The target was a DUF7683 domain-containing protein from Flavobacterium.

Target sequence: MPYKRNNIVKIVTYIQESEYSNDLINREINCSHIPITILRTIFNNVGDDYEMFLPYEINLEKSITLNSFMNPPIMFDFSKYEYALQRYGDYEAI

Starting nanobody, numbered sequentially along the chain: QVQLVESGGGLVQAGGSLRLSCAASGSIFRILSIGWYRQAPGKQRELVAAILFDDKLVYADSVKGRFTISRDNAKNTVYLQMNSLKPGDTAVYYCNLNIKRDGRAIRYWGQGTQVTVSS

A model of the two together, with the target as the first chain:
Amino acid sequence: MPYKRNNIVKIVTYIQESEYSNDLINREINCSHIPITILRTIFNNVGDDYEMFLPYEINLEKSITLNSFMNPPIMFDFSKYEYALQRYGDYEAI
Amino acid sequence: QVQLVESGGGLVQAGGSLRLSCAASGSIFRILSIGWYRQAPGKQRELVAAILFDDKLVYADSVKGRFTISRDNAKNTVYLQMNSLKPGDTAVYYCNLNIKRDGRAIRYWGQGTQVTVSS
Repeated sequence: MPYKRNNIVKIVTYIQESEYSNDLINREINCSHIPITILRTIFNNVGDDYEMFLPYEINLEKSITLNSFMNPPIMFDFSKYEYALQRYGDYEAI
Repeated sequence: QVQLVESGGGLVQAGGSLRLSCAASGSIFRILSIGWYRQAPGKQRELVAAILFDDKLVYADSVKGRFTISRDNAKNTVYLQMNSLKPGDTAVYYCNLNIKRDGRAIRYWGQGTQVTVSS
């Protein structure tokens, strides 16, 4: 039997809106239609995280660019929430 | 839930070293990533280094070759060894833990530890 590796079955991309004071997610906005190649141009400090599986904070400038790919546009409220881009997926547990 | 506590920050001269620790407690399973971010005044919080779910190490370009991330066998503590520090490394350093729970990525942040590098 071939050596089995952890494989990601499905990758999703969300913008997570969360409260500044805790870890609670207020909502998640699906943006899985945005290609990873576009996301890597929007976020300039990804280092060796080529698949962007780490959380990436979204500031006003990035929110404007991300919104150009959204229909309907996202109503960001930076006075109340922080936002992060999060990509993740399931993989087989070892 | 989960709590993250950073320690090891302080004031150091340029060229010096510091070692940060992040102790994690609570219900920790299905780790997506654990690592360090930093934020200087007036700037967005940025990645420094992380350990991904497959044990791959990730570094920001600005710290590569100077910083080393590691964790102990218990996987409840992550470390950041910072060598050849520069004034530009001055920031509050935050520990970050991402876990997969109930089909979602859940992020936890520590309260931060100040690192100040004087010239």

All structures and outcomes described here came from computational prediction, and none was checked by experiment.

## Variant 1

Together, the CDR2 replacements F53W and D54W were predicted to be strongly beneficial. Binder F53 had rested against target F53 and Y91, and tryptophan extended that contact to Y3 and I8. Binder D54 had lacked a stable partner, whereas W54 lay against target R5 and F53. The broad indole rings probably covered this largely aromatic patch better, although their contributions could not be separated. This variant became the current lead.

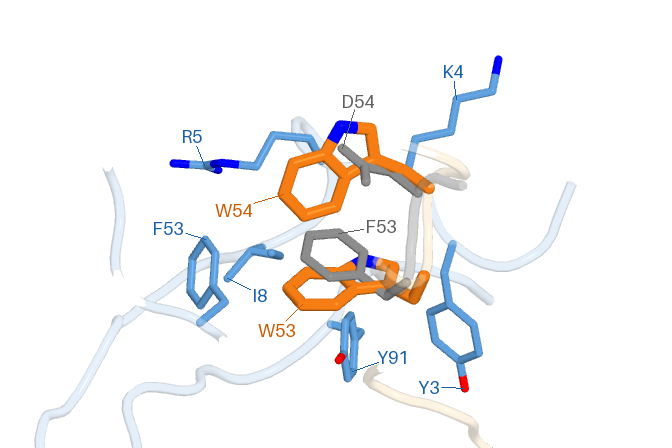
Binder F53W and D54W near target Y3, R5, I8, F53 and Y91, with old side chains gray, new ones orange and target residues blue. In every panel, a dashed line is a polar contact in that particular model; a bond that most other predictions lack is treated as absent in the text.

## Variant 2

Combining L52I with W53F was predicted to be very harmful, and the lead was retained. Isoleucine still touched target L54, as leucine had. The smaller ring at binder position 53 kept target I8 and F53 and met R5, but lost Y3 and Y91. Framework Q44 also lost hydrogen bonds to target E57 and K62. Either reduced aromatic coverage or isoleucine's branching could have been responsible.

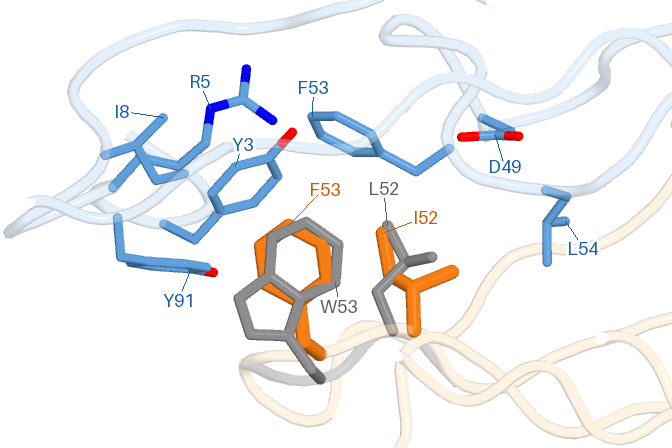
Binder W53F and L52I beside target Y3, F53, L54 and Y91.

## Variant 3

The CDR1 pair R30F and S33W was predicted to be severely deleterious and was discarded. In the lead, R30 lay against target Y91, while S33 only grazed target L54 and P55. No reliable binding orientation emerged for the variant, so its contacts could not be read. Tryptophan may have been too large for the space serine occupied.

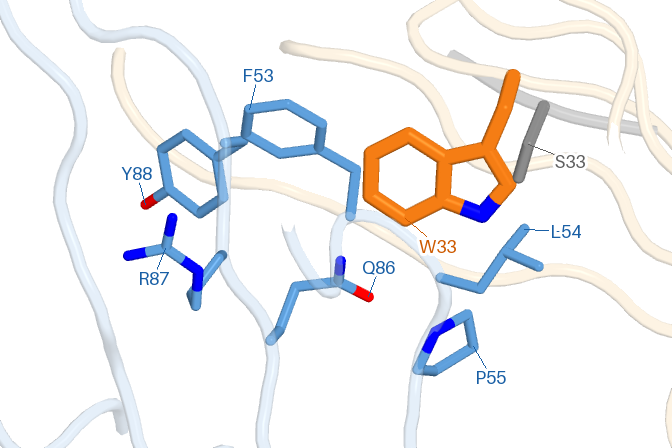
Binder S33W near target F53, L54, P55 and Y88.

## Variant 4

A50Y with W53N was predicted to be highly harmful, leaving the lead unchanged. Binder A50 had sat against target L54, and W53 against target Y3, I8, F53 and Y91. The variant could not be placed on the target with confidence. Crowding by tyrosine and the loss of a large nonpolar surface were both plausible causes.

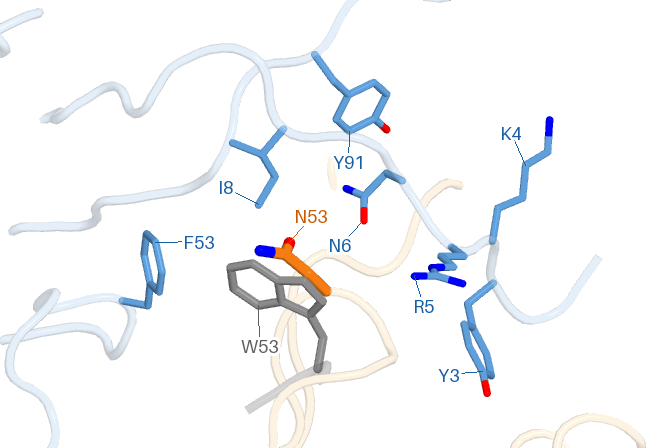
Binder W53N among target Y3, I8, F53 and Y91.

## Variant 5

S33T and G103P together were predicted to be markedly deleterious and were not kept. Binder S33 had only brushed target L54 and P55, and G103 had scarcely reached target Y88. These slight contacts did not explain why the modelled complex became uncertain. Proline may have restricted the CDR3 backbone, or threonine's extra methyl group may have fitted poorly.

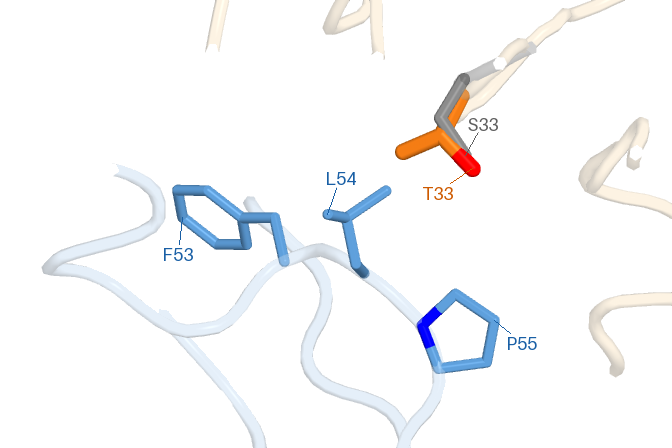
Binder S33T beside target F53, L54 and P55.

## Variant 6

Introducing Y59H and R104N was predicted to be very harmful, so the lead stood. Binder position 59 still bonded to target D48 through its backbone, but no longer to the backbone of D48. In CDR3, R104 had touched target I25 and formed a salt bridge with E28, while the shorter, uncharged asparagine found no lasting partner. That lost charge pair may have contributed, as may hydrogen bonds lost by binder Q44.

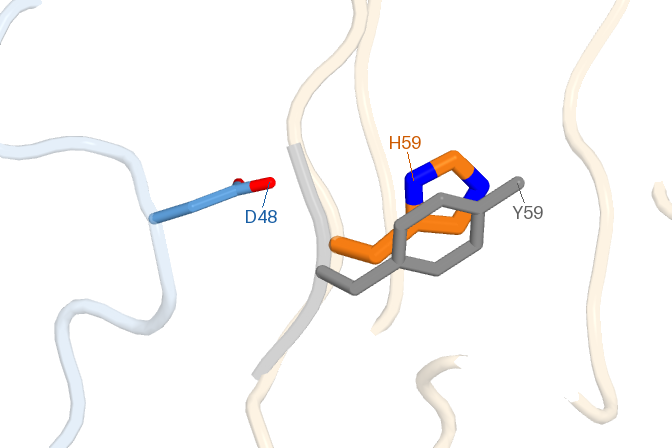
Binder Y59H next to target D48.

## Variant 7

I106V was predicted to be neutral and was not adopted. Binder I106 had made only glancing contact with target I25, and valine made no consistent contact. Removing a methyl group from such a loosely engaged side chain apparently cost little.

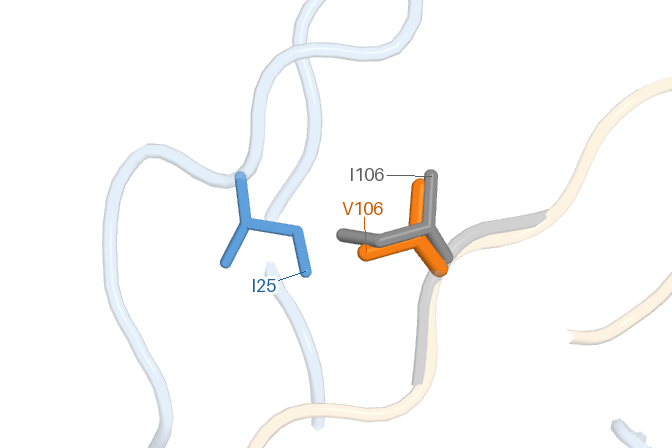
Binder I106V near target I25.

## Variant 8

Paired replacements S33N and A105N were predicted to be strongly deleterious and were dropped. Unlike the loosely engaged serine, N33 hydrogen-bonded to the backbone of target F53 and pressed against L54. N105 kept alanine's contacts with target Q86 and Y88 but lost its backbone hydrogen bond to Q16. A salt bridge between binder R45 and target E57 also disappeared, suggesting that the local gain came at a wider cost.

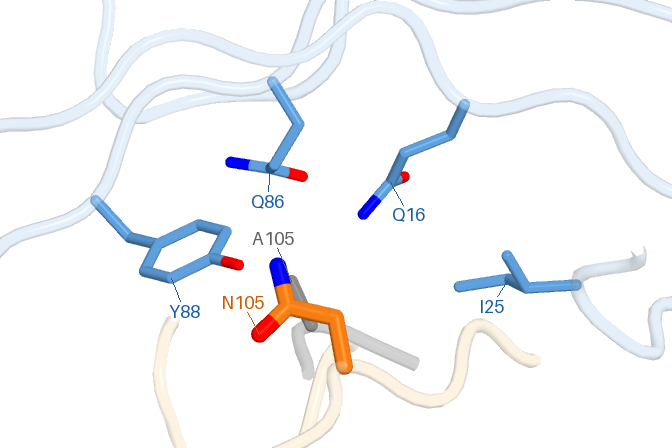
Binder A105N among target Q16, I25, Q86 and Y88.

## Variant 9

L52I combined with K100R was predicted to be very harmful, and the lead remained. I52 touched target F53 as well as L54. Binder K100 had contacted target Y91 and the backbone of G89, whereas arginine lay against Y88 and formed a salt bridge with D90. Framework Y37 and Q44 meanwhile lost hydrogen bonds to the backbone of target P55 and E57, which may have outweighed the new charge pair.

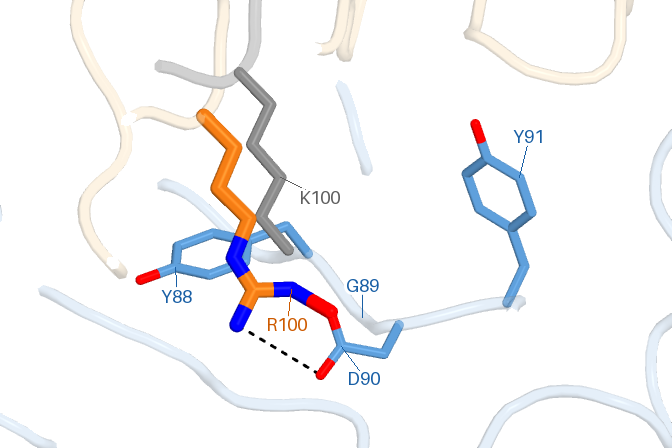
Binder K100R beside target Y88, G89, D90 and Y91.

## Variant 10

The single CDR3 replacement Y108K was predicted to be helpful. Tyrosine had held no persistent contact in the lead, while lysine lay against target D23 and formed a salt bridge with it. A flexible, positive side chain appeared to suit this acidic loop residue. Contacts elsewhere also rearranged, with binder W53 gaining a hydrogen bond to target Y91. The variant became the current lead.

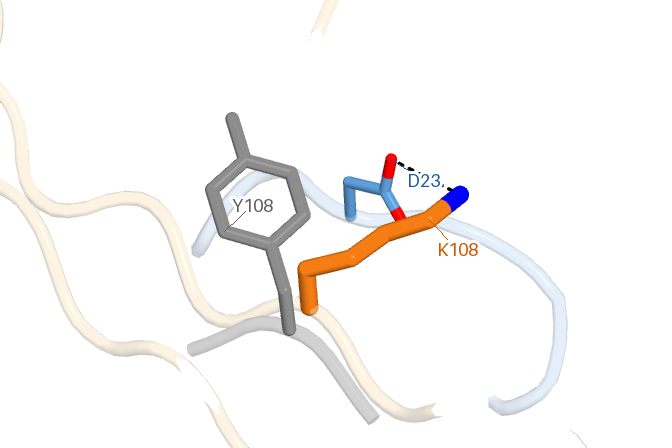
Binder Y108K next to target D23.

## Variant 11

Restoring the starting residues through W53F and W54D was predicted to be deleterious, so both tryptophans stayed. Phenylalanine gave up W53's hydrogen bonds to target Y3 and Y91 and its contact with I8, lying instead against target I11, F53, Y88 and G89. Aspartate kept W54's contact with target F53 but lost K4 and R5. The tryptophan pair thus still seemed useful alongside binder K108.

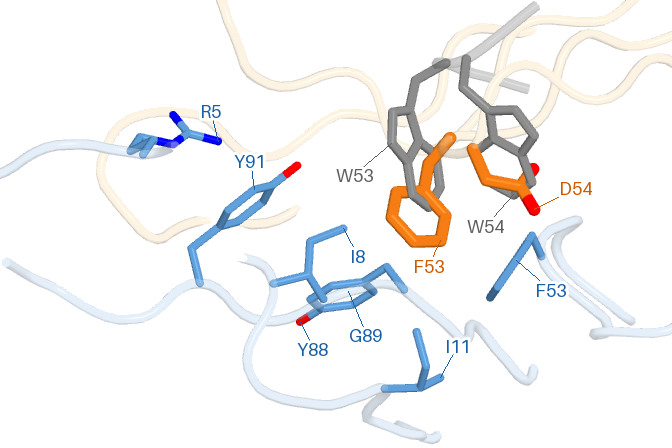
Binder W53F and W54D near target R5, I8, F53, Y88 and Y91.

## Variant 12

On its own, V58I was predicted to be harmful and was rejected. Both side chains contacted target D48, D49 and L54, so the local contacts did not explain the result. Binder W53 lost its hold on target Y3, and binder R107 its backbone bond to target D23. The added bulk may have nudged the nanobody out of position.

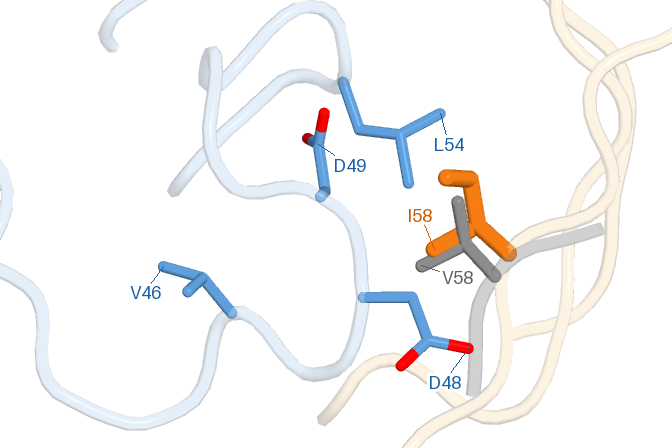
Binder V58I beside target D48, D49 and L54.

## Variant 13

L52F together with I106Y was predicted to be beneficial, and this variant became the current lead. The partners were unchanged: target F53 and L54 for binder position 52, and target D23 and L24 for position 106. Binder R104 gained contact with target L24, while W53 lost target I8 and F53. The rings may have covered the same surfaces more fully, but neither replacement could be credited alone.

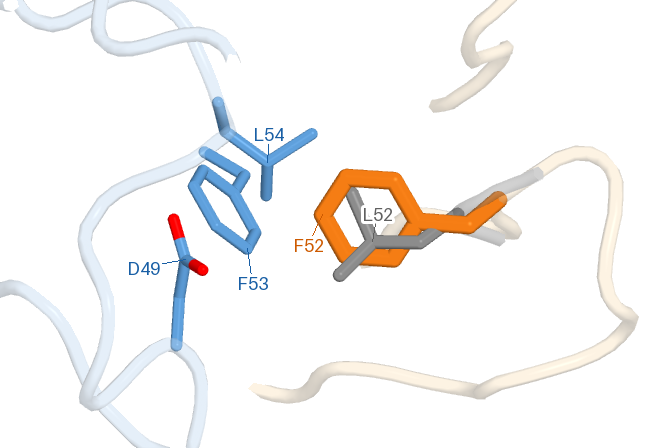
Binder L52F near target D49, F53 and L54.

## Variant 14

A105T with Y106W was predicted to be strongly deleterious and was set aside. Binder A105 had by now formed a backbone-to-backbone hydrogen bond with target I25; threonine touched I25 but lost that bond. W106 retained tyrosine's contacts with target D23 and L24, while binder L32 and K100 lost target Y88. Disturbed backbone pairing along CDR3 was a possible cause.

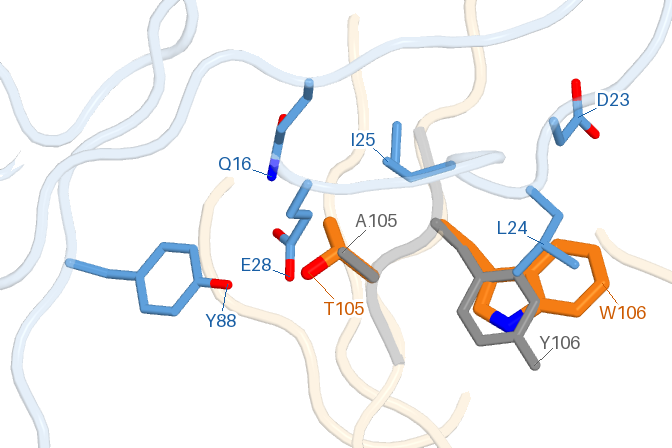
Binder A105T and Y106W near target D23, L24, I25 and Y88.

## Variant 15

The charge reversal R104E was predicted to be harmful, and arginine was kept. Both residues rested against target L24, so contacts alone gave no explanation. Glutamate was probably less welcome near a target segment carrying the acidic D23 and E28.

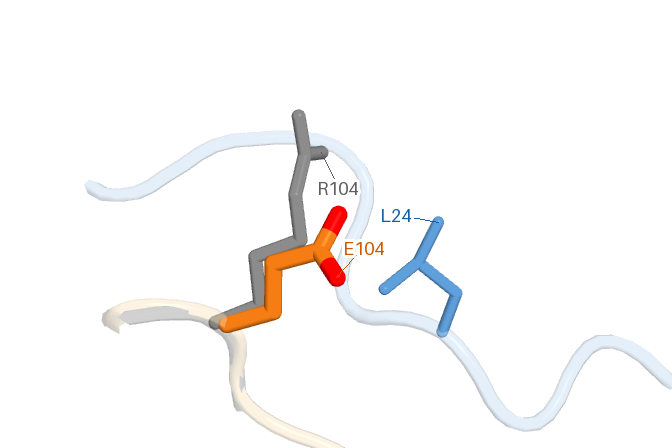
Binder R104E beside target L24.

## Variant 16

F29S, in CDR1, was predicted to be harmless but brought no gain, and the lead was unchanged. Neither side chain engaged the target consistently, which likely explained why so large a change in size mattered so little.

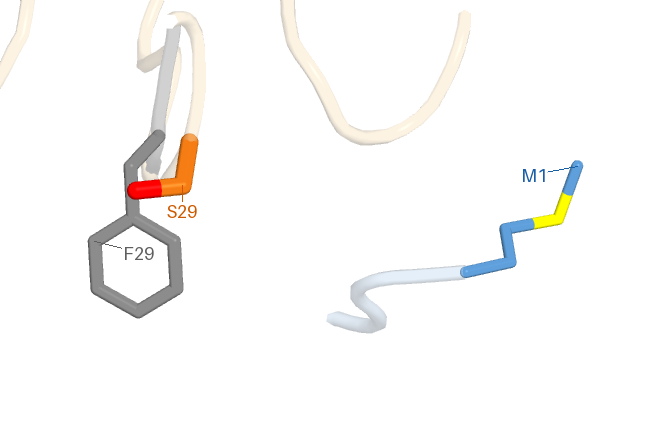
Binder F29S shown with target M1.

## Variant 17

The combination of F52Y and V58M was predicted to be deleterious and was not carried forward. Y52 kept target F53 and L54 and added a hydrogen bond to D49, while M58 kept target D48 and D49 but lost L54. The nanobody shifted on the target, and binder Y37 and Q44 lost backbone partners at target P55 and E57. The new bond apparently did not compensate.

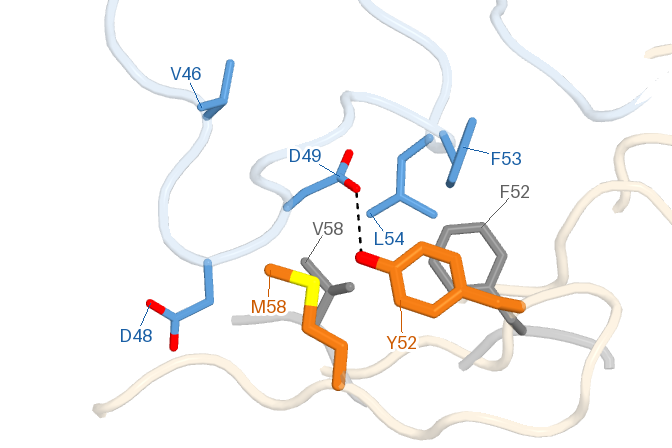
Binder F52Y and V58M near target D48, D49, F53 and L54.

## Variant 18

F52L with Y59R was predicted to be neutral, so the lead stayed. Leucine contacted target F53 and L54 just as phenylalanine had, and binder W53 regained target I8 and F53. R59 preserved the backbone pairing with target D48, an interaction that needs no particular side chain. Unless the replacements offset each other, a ring was not essential at position 52.

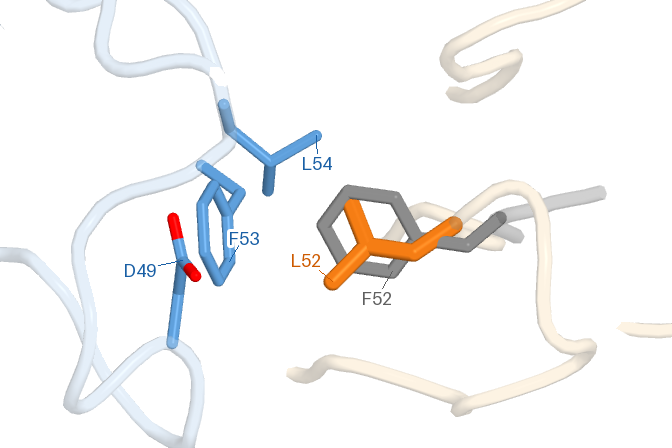
Binder F52L beside target D49, F53 and L54.

## Variant 19

Y59K and A105W were jointly predicted to be neutral and were not adopted. K59 maintained the backbone pairing with target D48. W105 kept alanine's backbone bond to target I25, reached Q16, Q86 and Y88, and hydrogen-bonded to E28, while binder Q44 lost a hydrogen bond to target N59. There was evidently room for a large side chain, but the added contacts yielded no net gain.

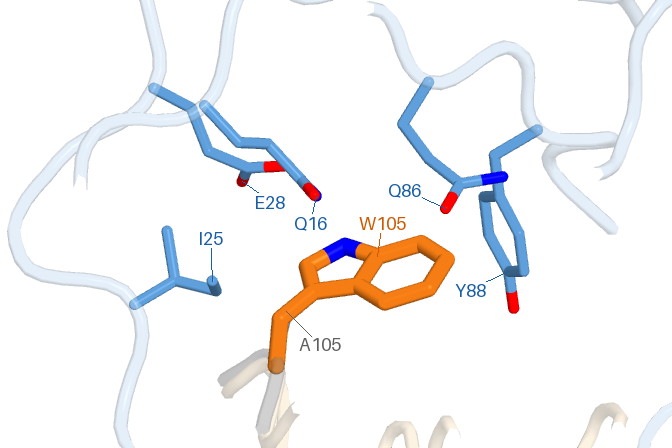
Binder A105W among target Q16, I25, E28, Q86 and Y88.

## Final design and target preferences

Variant 13 was the best overall, carrying L52F, F53W, D54W, I106Y and Y108K. Its complex was modelled with confidence, and it was predicted to bind far better than the starting nanobody.

Final sequence: QVQLVESGGGLVQAGGSLRLSCAASGSIFRILSIGWYRQAPGKQRELVAAIFWWDKLVYADSVKGRFTISRDNAKNTVYLQMNSLKPGDTAVYYCNLNIKRDGRAYRKWGQGTQVTVSS

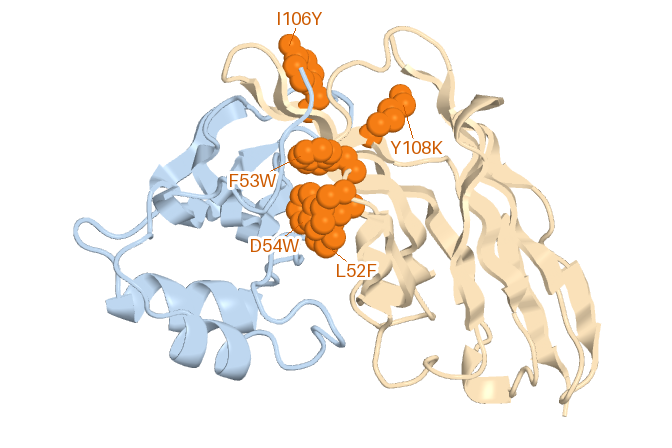
The whole final complex, with the target pale blue, the binder pale orange and side chains that differ from the start as orange spheres.

The predictions favored tryptophans at binder positions 53 and 54, facing target Y3, R5 and F53. Around target L54, they favored phenylalanine or leucine at binder position 52 and valine at 58, with the small A50 retained. Along target D23 to I25, they favored positive side chains at binder positions 104 and 108 and, less certainly, tyrosine at 106. Binder positions 59 and 105 bonded through the backbone and accepted quite different side chains in variants that preserved this pairing. Framework Y37, Q44, R45, E46 and K64 supplied polar contacts to target N45, D48, P55, E57, N59, K62 and E82, although they were never varied.

The predictions disfavored a negative charge at binder position 104, extra bulk at 58 and loss of the tryptophan pair. Isoleucine at 52 and every replacement of S33 accompanied large losses, though always alongside another change. New hydrogen bonds or salt bridges did not rescue variants that also lost established framework contacts.